Researcher: The target is a NIPSNAP domain-containing protein from Bacillaceae, possibly a single domain of it.
Target sequence: MVIYRVKTYKISEKNLELFNEFFIQYLFPNQIKNGSSLIGRWVNSSKNKVTAIWAYENYNHYEEIERKIRQTKMHKEAKKRKKELPKLFISSSQEFWEMTGDYKEKERNSSETVDI
Starting binder, 69 residues, the first template: MELTEQQEEYKELYEENKEEIEKDGSFSEELIIAFLSAFVTKEEFLNAKLSIDFEKNTAIFNGKEYRVR

Modelled complex:
Amino acid sequence: MVIYRVKTYKISEKNLELFNEFFIQYLFPNQIKNGSSLIGRWVNSSKNKVTAIWAYENYNHYEEIERKIRQTKMHKEAKKRKKELPKLFISSSQEFWEMTGDYKEKERNSSETVDI
Amino acid sequence: MELTEQQEEYKELYEENKEEIEKDGSFSEELIIAFLSAFVTKEEFLNAKLSIDFEKNTAIFNGKEYRVR
Repeated sequence: MVIYRVKTYKISEKNLELFNEFFIQYLFPNQIKNGSSLIGRWVNSSKNKVTAIWAYENYNHYEEIERKIRQTKMHKEAKKRKKELPKLFISSSQEFWEMTGDYKEKERNSSETVDI
Repeated sequence: MELTEQQEEYKELYEENKEEIEKDGSFSEELIIAFLSAFVTKEEFLNAKLSIDFEKNTAIFNGKEYRVR
């Protein structure tokens, strides 16, 4: 069953841009390369909380991806880069969620022309 | 006594972070996740929220507070 990893970071507003740059340059590419699926990444109106939601086929898929990521050169580079940055995070949380049902309608790629 | 694969992984990460832990008790999110993966059941890990306070260097999981030493 598909599971969703919901991660939230609390930050100082002044560090939002730096966190976004670190994410896009060092974290996101490695996640995608190793099979993670990002549902979305959002910031709240106060610019001091960032939430990302990732989808996995099941727990073993999540665990396999994380193990692969930890073995990569990019992961080691990310850890080195993070030591060069000011402290980004005040706190974090994570939790695994499941969908309550299938709420997406199937979309049709419509190239059909309808005569009125 | 043989360690599980997850327990071996936790020990490796602990050693990578040992200098920082000994200096001021700080730890990475990766380290606490590896600890939980190694020492709680899969069901417990999936069914509870993990919260980390990077200023206090504490984690709360399933009603218990954790510190790294």
Every structure and every outcome discussed here is a computer prediction; no assay stands behind any of it.

Researcher: The first candidate is E30A. Glu30 sits on the binder's helix 2, where it lies against the target's Arg70, hydrogen-bonds to His75 and forms a salt bridge with Lys79. After this swap, how well is the binder predicted to bind?

Modeller: Probably less well than before, so the template stays as it is. Ala30 has no lasting contact with the target in the model. The likely reason is charge: alanine cannot answer the basic residues that glutamate was facing.

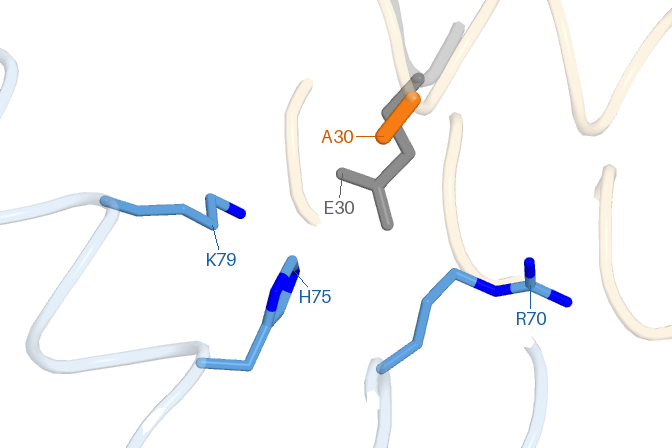
Close-up of E30A, with the old side chain in gray, the new one in orange and the target's Arg70, His75 and Lys79 in blue. Dashes in these pictures mark polar contacts in a single prediction; some don't hold up in repeat predictions, and the text doesn't count them.

Researcher: Next is L13V, on the binder's helix 1. Leu13 only grazes the target's Arg70. Is this variant predicted to be a stronger or weaker binder than the template?

Modeller: Neither; it is predicted to be about on par, and the swap is not carried forward. Val13 rests more firmly against Arg70, and the binder's Glu12 and Glu16 now form salt bridges with that same arginine. One greasy side chain replaces another at a lightly used spot, which may be why so little changes.

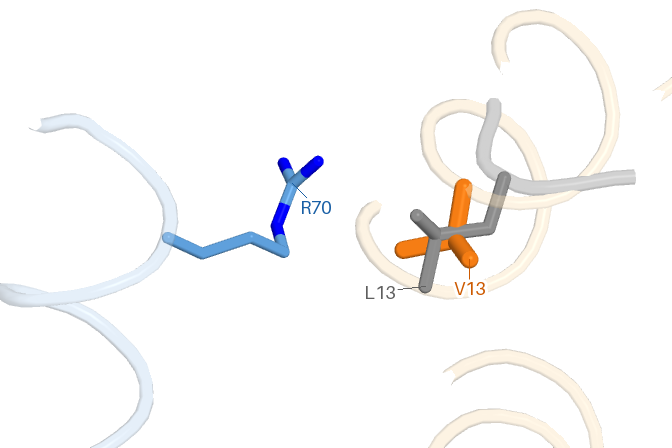
Close-up of L13V beside the target's Arg70.

Researcher: Now a double candidate, K49L + I52V. The binder's Lys49, in a loop, lies against the target's Ser93 and Glu95. Ile52, on strand 1, pairs with Ser92, backbone to backbone. Does the pair represent a predicted improvement?

Modeller: No, a large predicted regression, and the template is unchanged. The model doesn't place this variant on the target reliably, so there are no new contacts to interpret. Losing the lysine's positive charge near Glu95 may contribute, but the two swaps can't be separated here.

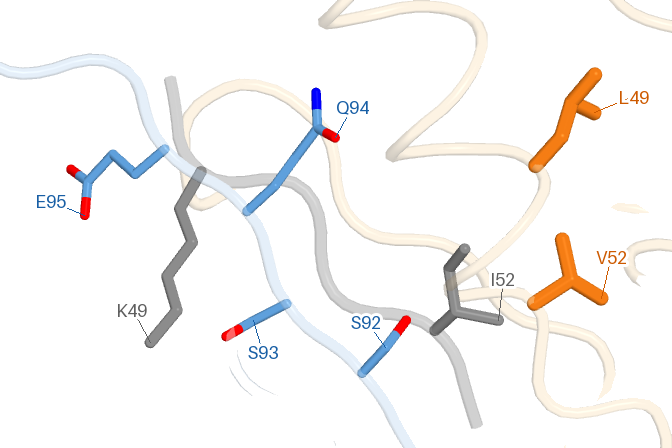
Close-up of K49L + I52V, laid onto the template's pose, with the target's Ser92, Ser93, Gln94 and Glu95.

Researcher: Then E16V + E29Q. Glu16, on the binder's helix 1, has a salt bridge with the target's Lys79. Glu29, on helix 2, has one with Lys7, and also hydrogen-bonds to Tyr9 and lies against it. Should this variant be expected to bind worse than the template?

Modeller: Yes, worse by prediction, and neither swap is kept. Val16 makes no stable contact with the target, while Gln29 settles for a hydrogen bond to Ser92. Two negative charges facing lysines are gone, a plausible cause, though the candidate can't say which one matters more.

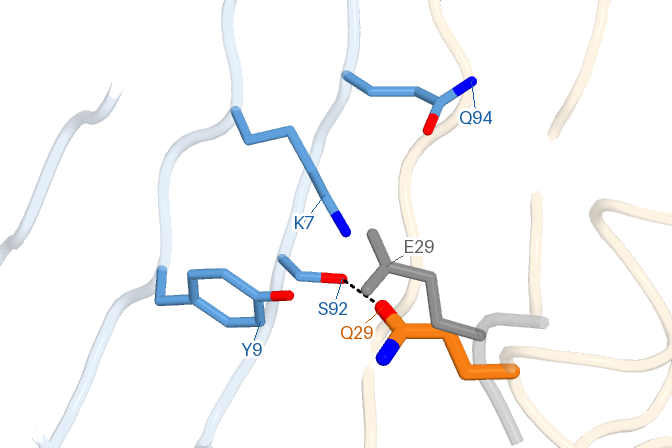
Close-up of E29Q, with the target's Lys7, Tyr9, Ser92 and Gln94.

Researcher: Back to position 13 on the binder, with L13M. The starting point is again a leucine that just reaches the target's Arg70. Does methionine give the target a stronger predicted partner?

Modeller: No, an equivalent one by prediction, so Leu13 remains. Met13 makes fuller contact with Arg70. As with valine, the greasy character is preserved, and the position seems tolerant of that kind of exchange.

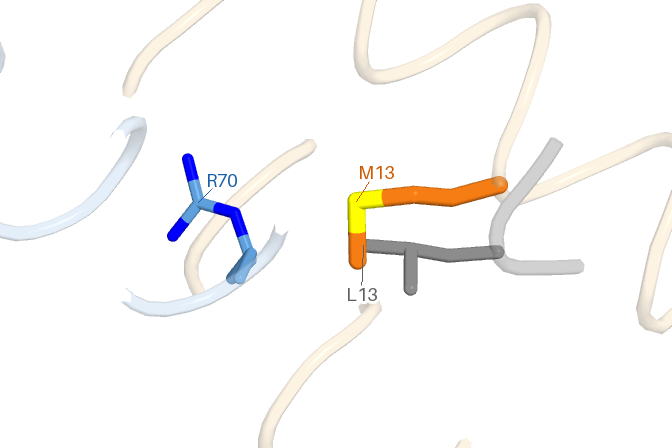
Close-up of L13M beside the target's Arg70.

Researcher: L46E is next. Leu46 is on the binder's helix 3, nestled against two aromatic residues of the target, Tyr59 and Phe96. How well should the binder bind with glutamate there?

Modeller: Probably much less well than before, and the template holds. Glu46 still touches Tyr59 but loses Phe96. The binder's Lys42 gains a hydrogen bond to Asn60 and a salt bridge with Glu63, which evidently doesn't compensate in the prediction. A charged group is likely a poor match for this greasy, aromatic patch.

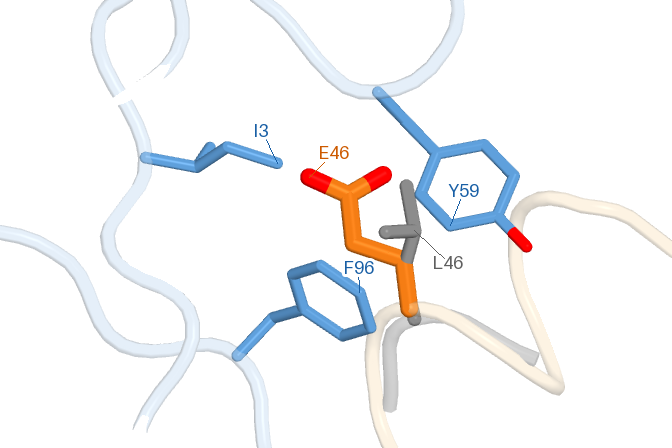
Close-up of L46E, with the target's Ile3, Tyr59 and Phe96.

Researcher: Now E29L + I33M, both on the binder's helix 2. Glu29 has its salt bridge with the target's Lys7 and its contacts with Tyr9; Ile33 sits against Gln94. Is this variant predicted to be stronger or weaker than the template?

Modeller: Much weaker, by prediction, and neither swap is kept. Leu29 finds no lasting partner on the target, and Met33 makes only light contact with Arg5, Tyr62 and Gln94. The binder's Glu30 does come up against His75. Leucine can't pair with Lys7, which probably hurts, though the methionine's share is unknown.

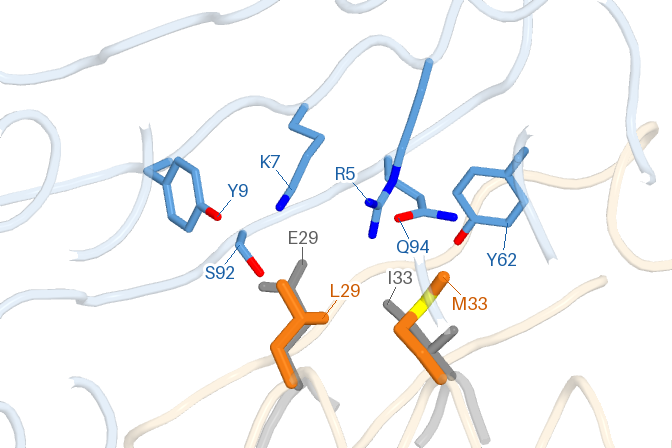
Close-up of E29L + I33M, with the target's Arg5, Lys7, Tyr9, Tyr62, Ser92 and Gln94.

Researcher: Position 46 again, this time L46F. The leucine on the binder's helix 3 touches the target's Tyr59 and Phe96. Does phenylalanine represent a predicted improvement?

Modeller: Yes, a predicted improvement, and L46F becomes part of the template. Phe46 reaches Tyr59, Tyr62, Glu63 and Phe96. Around it, the binder's Lys42 forms a salt bridge with Glu63, while Lys42 and Phe45 both let go of Tyr59. A larger aromatic side chain probably covers more of this aromatic patch than leucine can.

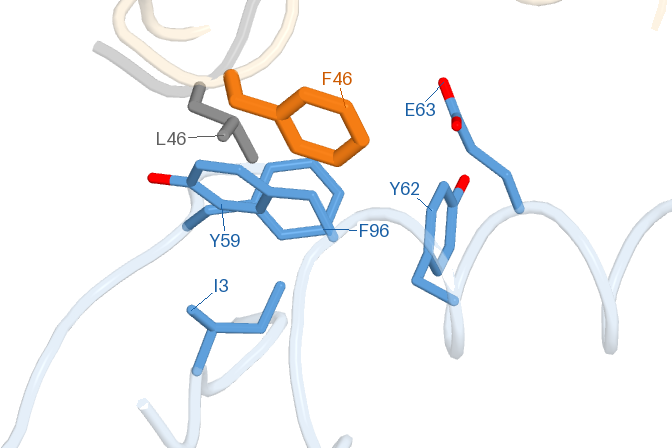
Close-up of L46F, with the target's Ile3, Tyr59, Tyr62, Glu63 and Phe96.

Researcher: The next candidate is F46L + E55D. It returns position 46 to leucine, giving up a phenylalanine that touches the target's Tyr59, Tyr62, Glu63 and Phe96. Glu55, in a binder loop, lies against Ile90. Should this bind worse than the template?

Modeller: Yes, worse by prediction, so Phe46 and Glu55 stay. Leu46 is back to touching only Tyr59 and Phe96, and Lys42 loses its salt bridge with Glu63. Asp55 gains one with the target's Lys87. The smaller side chain at 46 could account for the drop; what E55D does alone remains open.

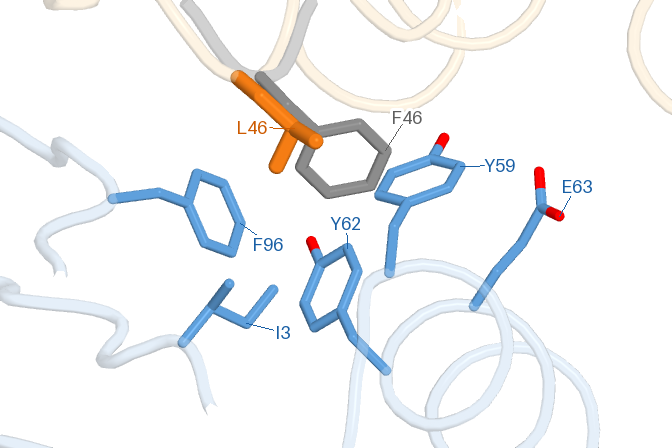
Close-up of F46L from the F46L + E55D candidate, with the target's Ile3, Tyr59, Tyr62, Glu63 and Phe96.

Researcher: The same reversal comes with a different partner in F46L + A59V. Phe46 has the contacts just described, and Ala59, on the binder's strand 2, has no stable contact with the target. Does this give the target a stronger predicted partner?

Modeller: No, a much weaker one by prediction, and the template stands. Leu46 again keeps only Tyr59 and Phe96, Val59 still doesn't engage the target, and the salt bridges from the binder's Glu16 to Lys79 and Lys42 to Glu63 disappear. Losing phenylalanine likely costs something, but the contacts don't explain why the fall is so large. A59V may add to it.

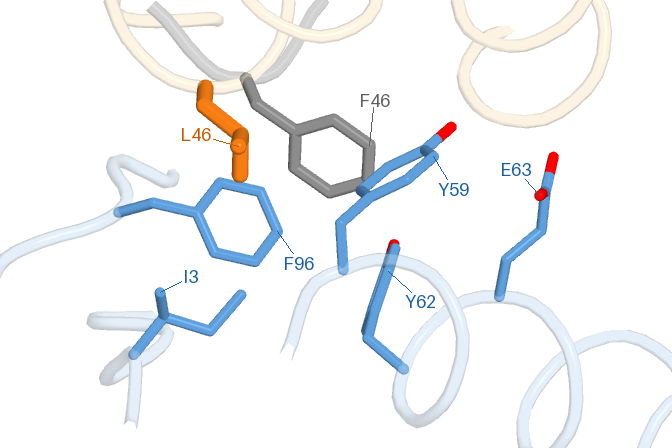
Close-up of F46L from the F46L + A59V candidate, with the target's Ile3, Tyr59, Tyr62, Glu63 and Phe96.

Researcher: Now D53G + F54K, at the end of the binder's strand 1 and the loop after it. Asp53 lightly touches the target's Ile90 and Ser91. Phe54 lies against Phe89, Ile90 and Ser91, and its backbone hydrogen-bonds to Lys87 and to the backbone of Ile90. How well should this variant bind?

Modeller: Probably far less well than before, and neither swap is kept. The predicted placement is too uncertain to read any new contacts from it. Trading an aromatic ring for a charged chain beside Phe89 and Ile90 is a likely problem, though the glycine's part can't be isolated.

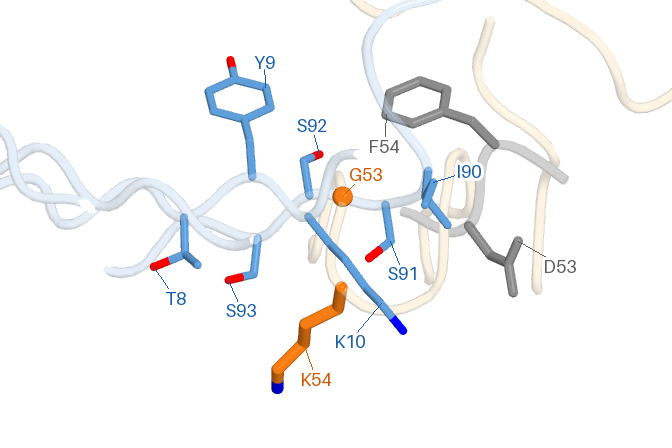
Close-up of D53G + F54K, laid onto the template's pose, with the target's Thr8, Tyr9, Lys10, Ile90, Ser91, Ser92 and Ser93.

Researcher: E29K is a single swap on the binder's helix 2. Glu29 holds the target's Lys7 through a salt bridge and contacts Tyr9. Is the variant predicted to be stronger or weaker than the template?

Modeller: Much weaker, by prediction, so Glu29 stays. Lys29 has just a faint contact with Tyr9, and the binder's Glu16 also loses its salt bridge with Lys79. Reversing the charge opposite Lys7 is the probable cause, and here no second swap clouds the reading.

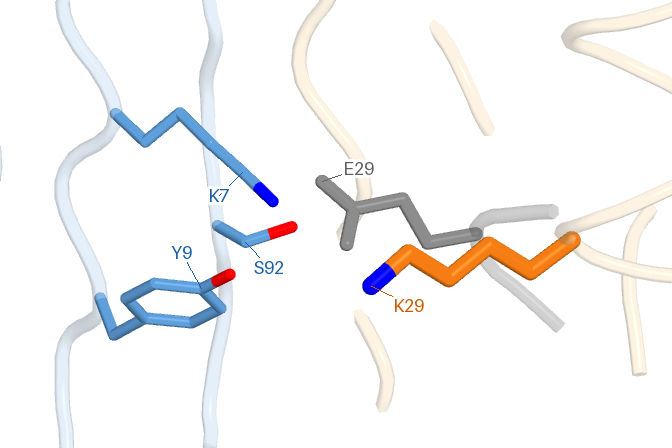
Close-up of E29K, with the target's Lys7, Tyr9 and Ser92.

Researcher: Next, E16A + I33V. The binder's Glu16 pairs with the target's Lys79, and Ile33 rests against Gln94. Does this represent a predicted improvement?

Modeller: No, a predicted regression, and the template is unchanged. Ala16 doesn't engage the target, and Val33 makes only slight contact with Tyr62 and Gln94. The binder's Glu20 picks up a salt bridge with Lys83, apparently not enough to make up the difference. The missing charge at 16 is a reasonable suspect, but the shorter side chain at 33 could share the blame.

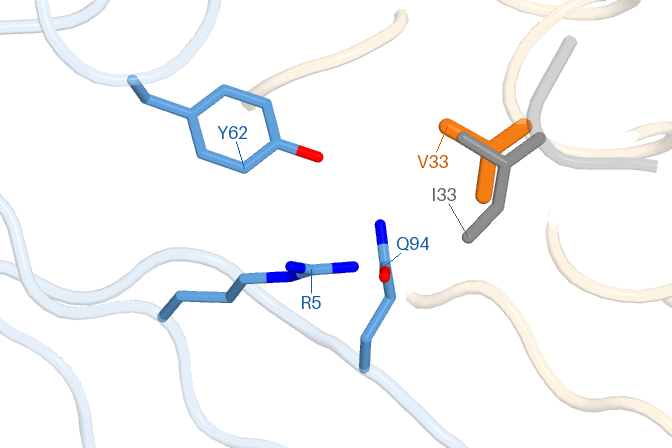
Close-up of I33V from the E16A + I33V candidate, with the target's Arg5, Tyr62 and Gln94.

Researcher: I52W changes the binder's strand 1, where Ile52 pairs with the target's Ser92 through the backbone. Should tryptophan be expected to bind worse?

Modeller: Yes, worse than the template by prediction, so Ile52 remains. The backbone pairing with Ser92 survives. Elsewhere, Glu16 gives up Lys79 and Glu29 moves off Tyr9, while Glu20 gains Lys83 and Glu29 gains a hydrogen bond to Ser92. Tryptophan's bulk may be what disturbs the fit.

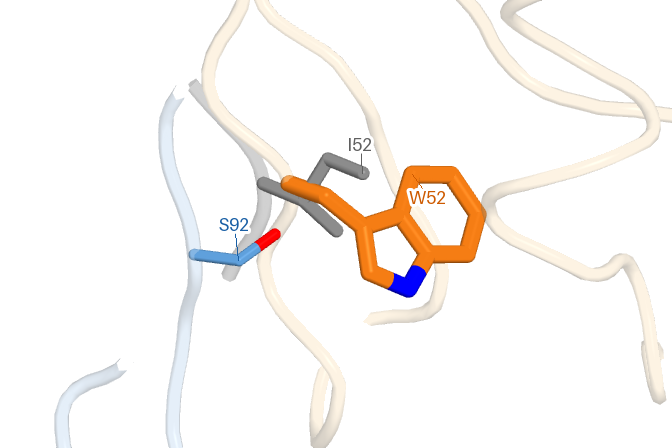
Close-up of I52W beside the target's Ser92.

Researcher: L50Y is on the same binder strand. Leu50 lies against the target's Gln94 and pairs with it backbone to backbone. Does tyrosine make a stronger predicted partner for the target?

Modeller: No, a much weaker one by prediction, and Leu50 is retained. Yet Tyr50 keeps both of those contacts, and the binder's Ser51 even gains one with Ser93. The contacts don't explain this result.

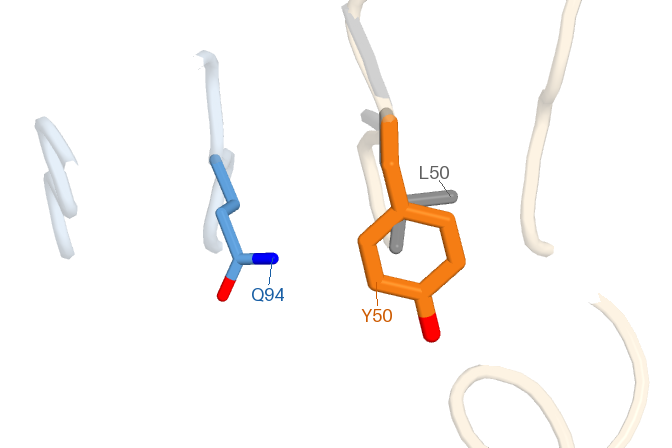
Close-up of L50Y beside the target's Gln94.

Researcher: Then E16Q + E29R. Glu16 has the salt bridge with the target's Lys79; Glu29 has the one with Lys7, plus its contacts with Tyr9. How well is this variant predicted to bind?

Modeller: Probably far less well than before, and both glutamates stay. Gln16 has no lasting contact, Arg29 ends up near Lys7 with the same charge, and the binder's Glu9 loses its salt bridge with Arg70. Repulsion at Lys7 is a likely contributor, although the change at 16 comes along with it.

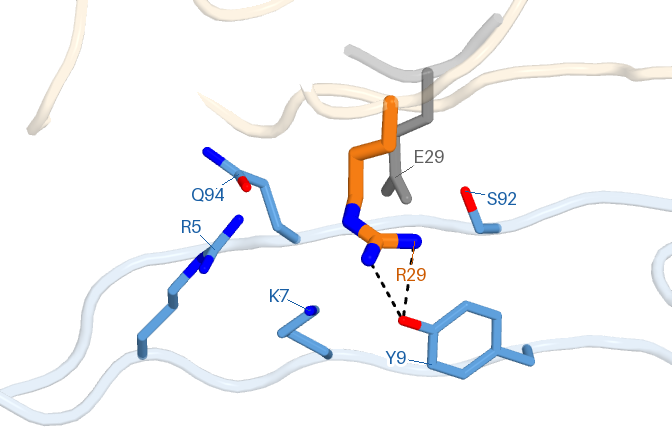
Close-up of E29R, with the target's Arg5, Lys7, Tyr9, Ser92 and Gln94.

Researcher: Now I33V + Y66K. Ile33 sits on the binder's helix 2 against the target's Gln94; Tyr66, on strand 3, has no stable contact with the target. Is this stronger or weaker than the template, by prediction?

Modeller: Much weaker, so neither swap is carried forward. Val33 only skims Tyr62 and Gln94, and Lys66 is as detached from the target as the tyrosine was. The contacts don't account for so large a drop, and the two swaps can't be told apart.

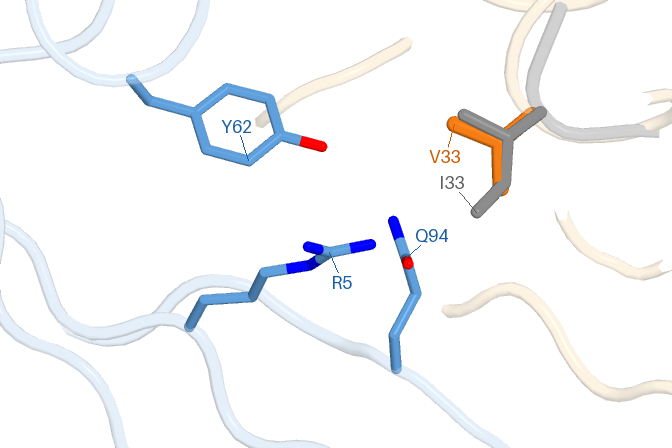
Close-up of I33V from the I33V + Y66K candidate, with the target's Arg5, Tyr62 and Gln94.

Researcher: The next candidate is E9Y + K49R. Glu9, on the binder's helix 1, forms a salt bridge with the target's Arg70. Lys49, in the loop before strand 1, lies against Glu95. Does the pair represent a predicted improvement?

Modeller: Yes, a predicted improvement, and both swaps join L46F in the template. Tyr9 lies against Arg70, while the binder's Glu5 takes over the salt bridge to that arginine. Arg49 stays beside Glu95 and adds a hydrogen bond to Ser93. Arg70 probably benefits from having both an aromatic neighbor and an acidic one, but the gain can't be divided between the two swaps.

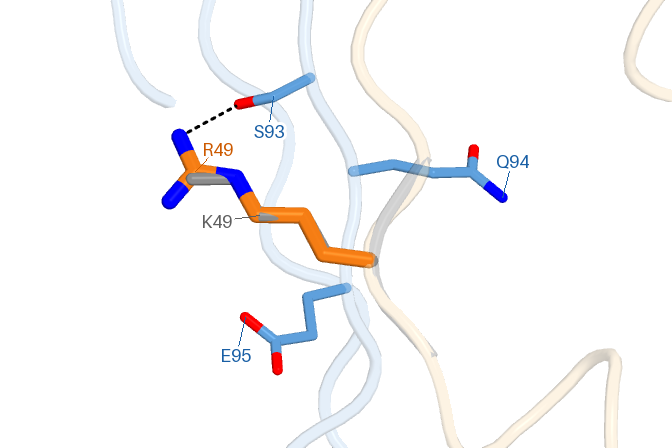
Close-up of K49R, with the target's Ser93, Gln94 and Glu95.

Researcher: Y9K revisits helix 1 of the binder, where Tyr9 now lies against the target's Arg70. Should lysine be expected to bind worse than the template?

Modeller: Yes, much worse by prediction, so Tyr9 stays. Lys9 still touches Arg70 but brings a like charge close to it, and Glu5 loses its salt bridge there. The binder's Ile33 also loses Gln94, despite new contacts from Glu20 to Lys83 and from Glu29 and Phe54 to Ser92. Repulsion at Arg70 is the likely reason.

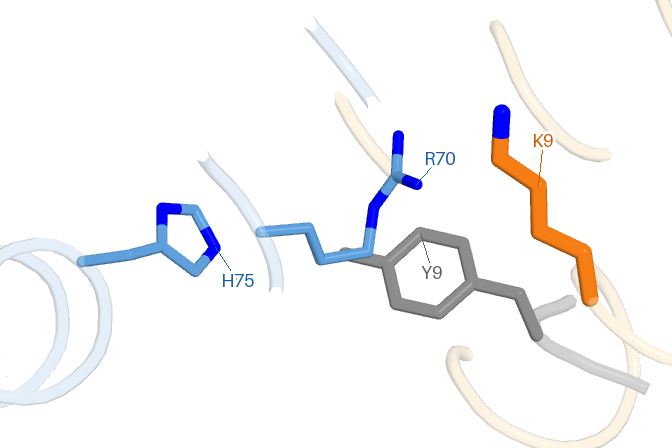
Close-up of Y9K, with the target's Arg70 and His75.

Researcher: Which design does that leave as the best?

Modeller: The template carrying L46F, E9Y and K49R, which is predicted to bind better than the starting design.
Best design: MELTEQQEYYKELYEENKEEIEKDGSFSEELIIAFLSAFVTKEEFFNARLSIDFEKNTAIFNGKEYRVR

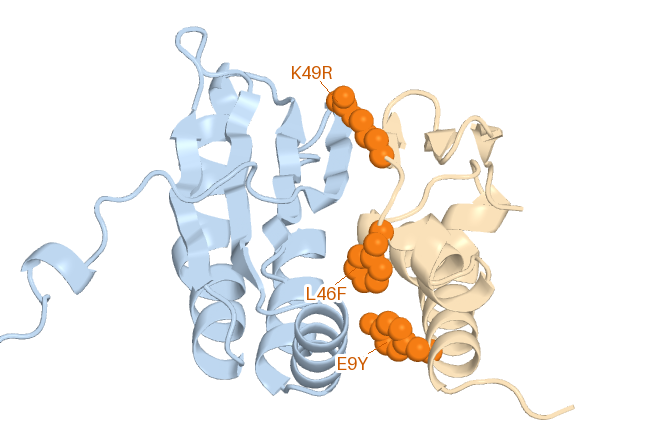
The whole complex of the best design, with the target in pale blue, the binder in pale orange and the side chains that differ from the start shown as orange spheres.

Researcher: What does this target want from a binder?

Modeller: The predictions favor acidic side chains opposite its basic residues. Glu29 faces Lys7, and all four replacements tried there lose ground; lysine does so as a single swap, the others alongside a second change. Glu30, near His75 and Lys79, is worse as alanine. Glu16, also facing Lys79, never changes without a partner, so its own weight is less certain.

Around Tyr59, Tyr62 and Phe96, the predictions favor a large aromatic side chain at binder position 46: phenylalanine over leucine, with glutamate far behind. At Arg70, tyrosine at position 9 with Glu5 nearby looks good and lysine looks poor. Arginine at 49 suits the neighborhood of Ser93 and Glu95, but its benefit is never separated from tyrosine's.

Along the target's strand from Ile90 to Gln94, it seems best to keep Leu50, Ile52 and the Asp53-Phe54 pair. Tyr50 and Trp52 both do worse even with their backbone pairing intact, so preserving those hydrogen bonds is not enough. Ile33 is also worth keeping, though it is only ever changed in company. Position 13 is more forgiving and accepts leucine, valine or methionine about equally.

What to avoid, on these predictions, is positive charge near Lys7 or Arg70, a charged group in the aromatic patch, and the assumption that a residue without target contacts is free to change: candidates including A59V or Y66K fall a long way, even if their partners may share the cause.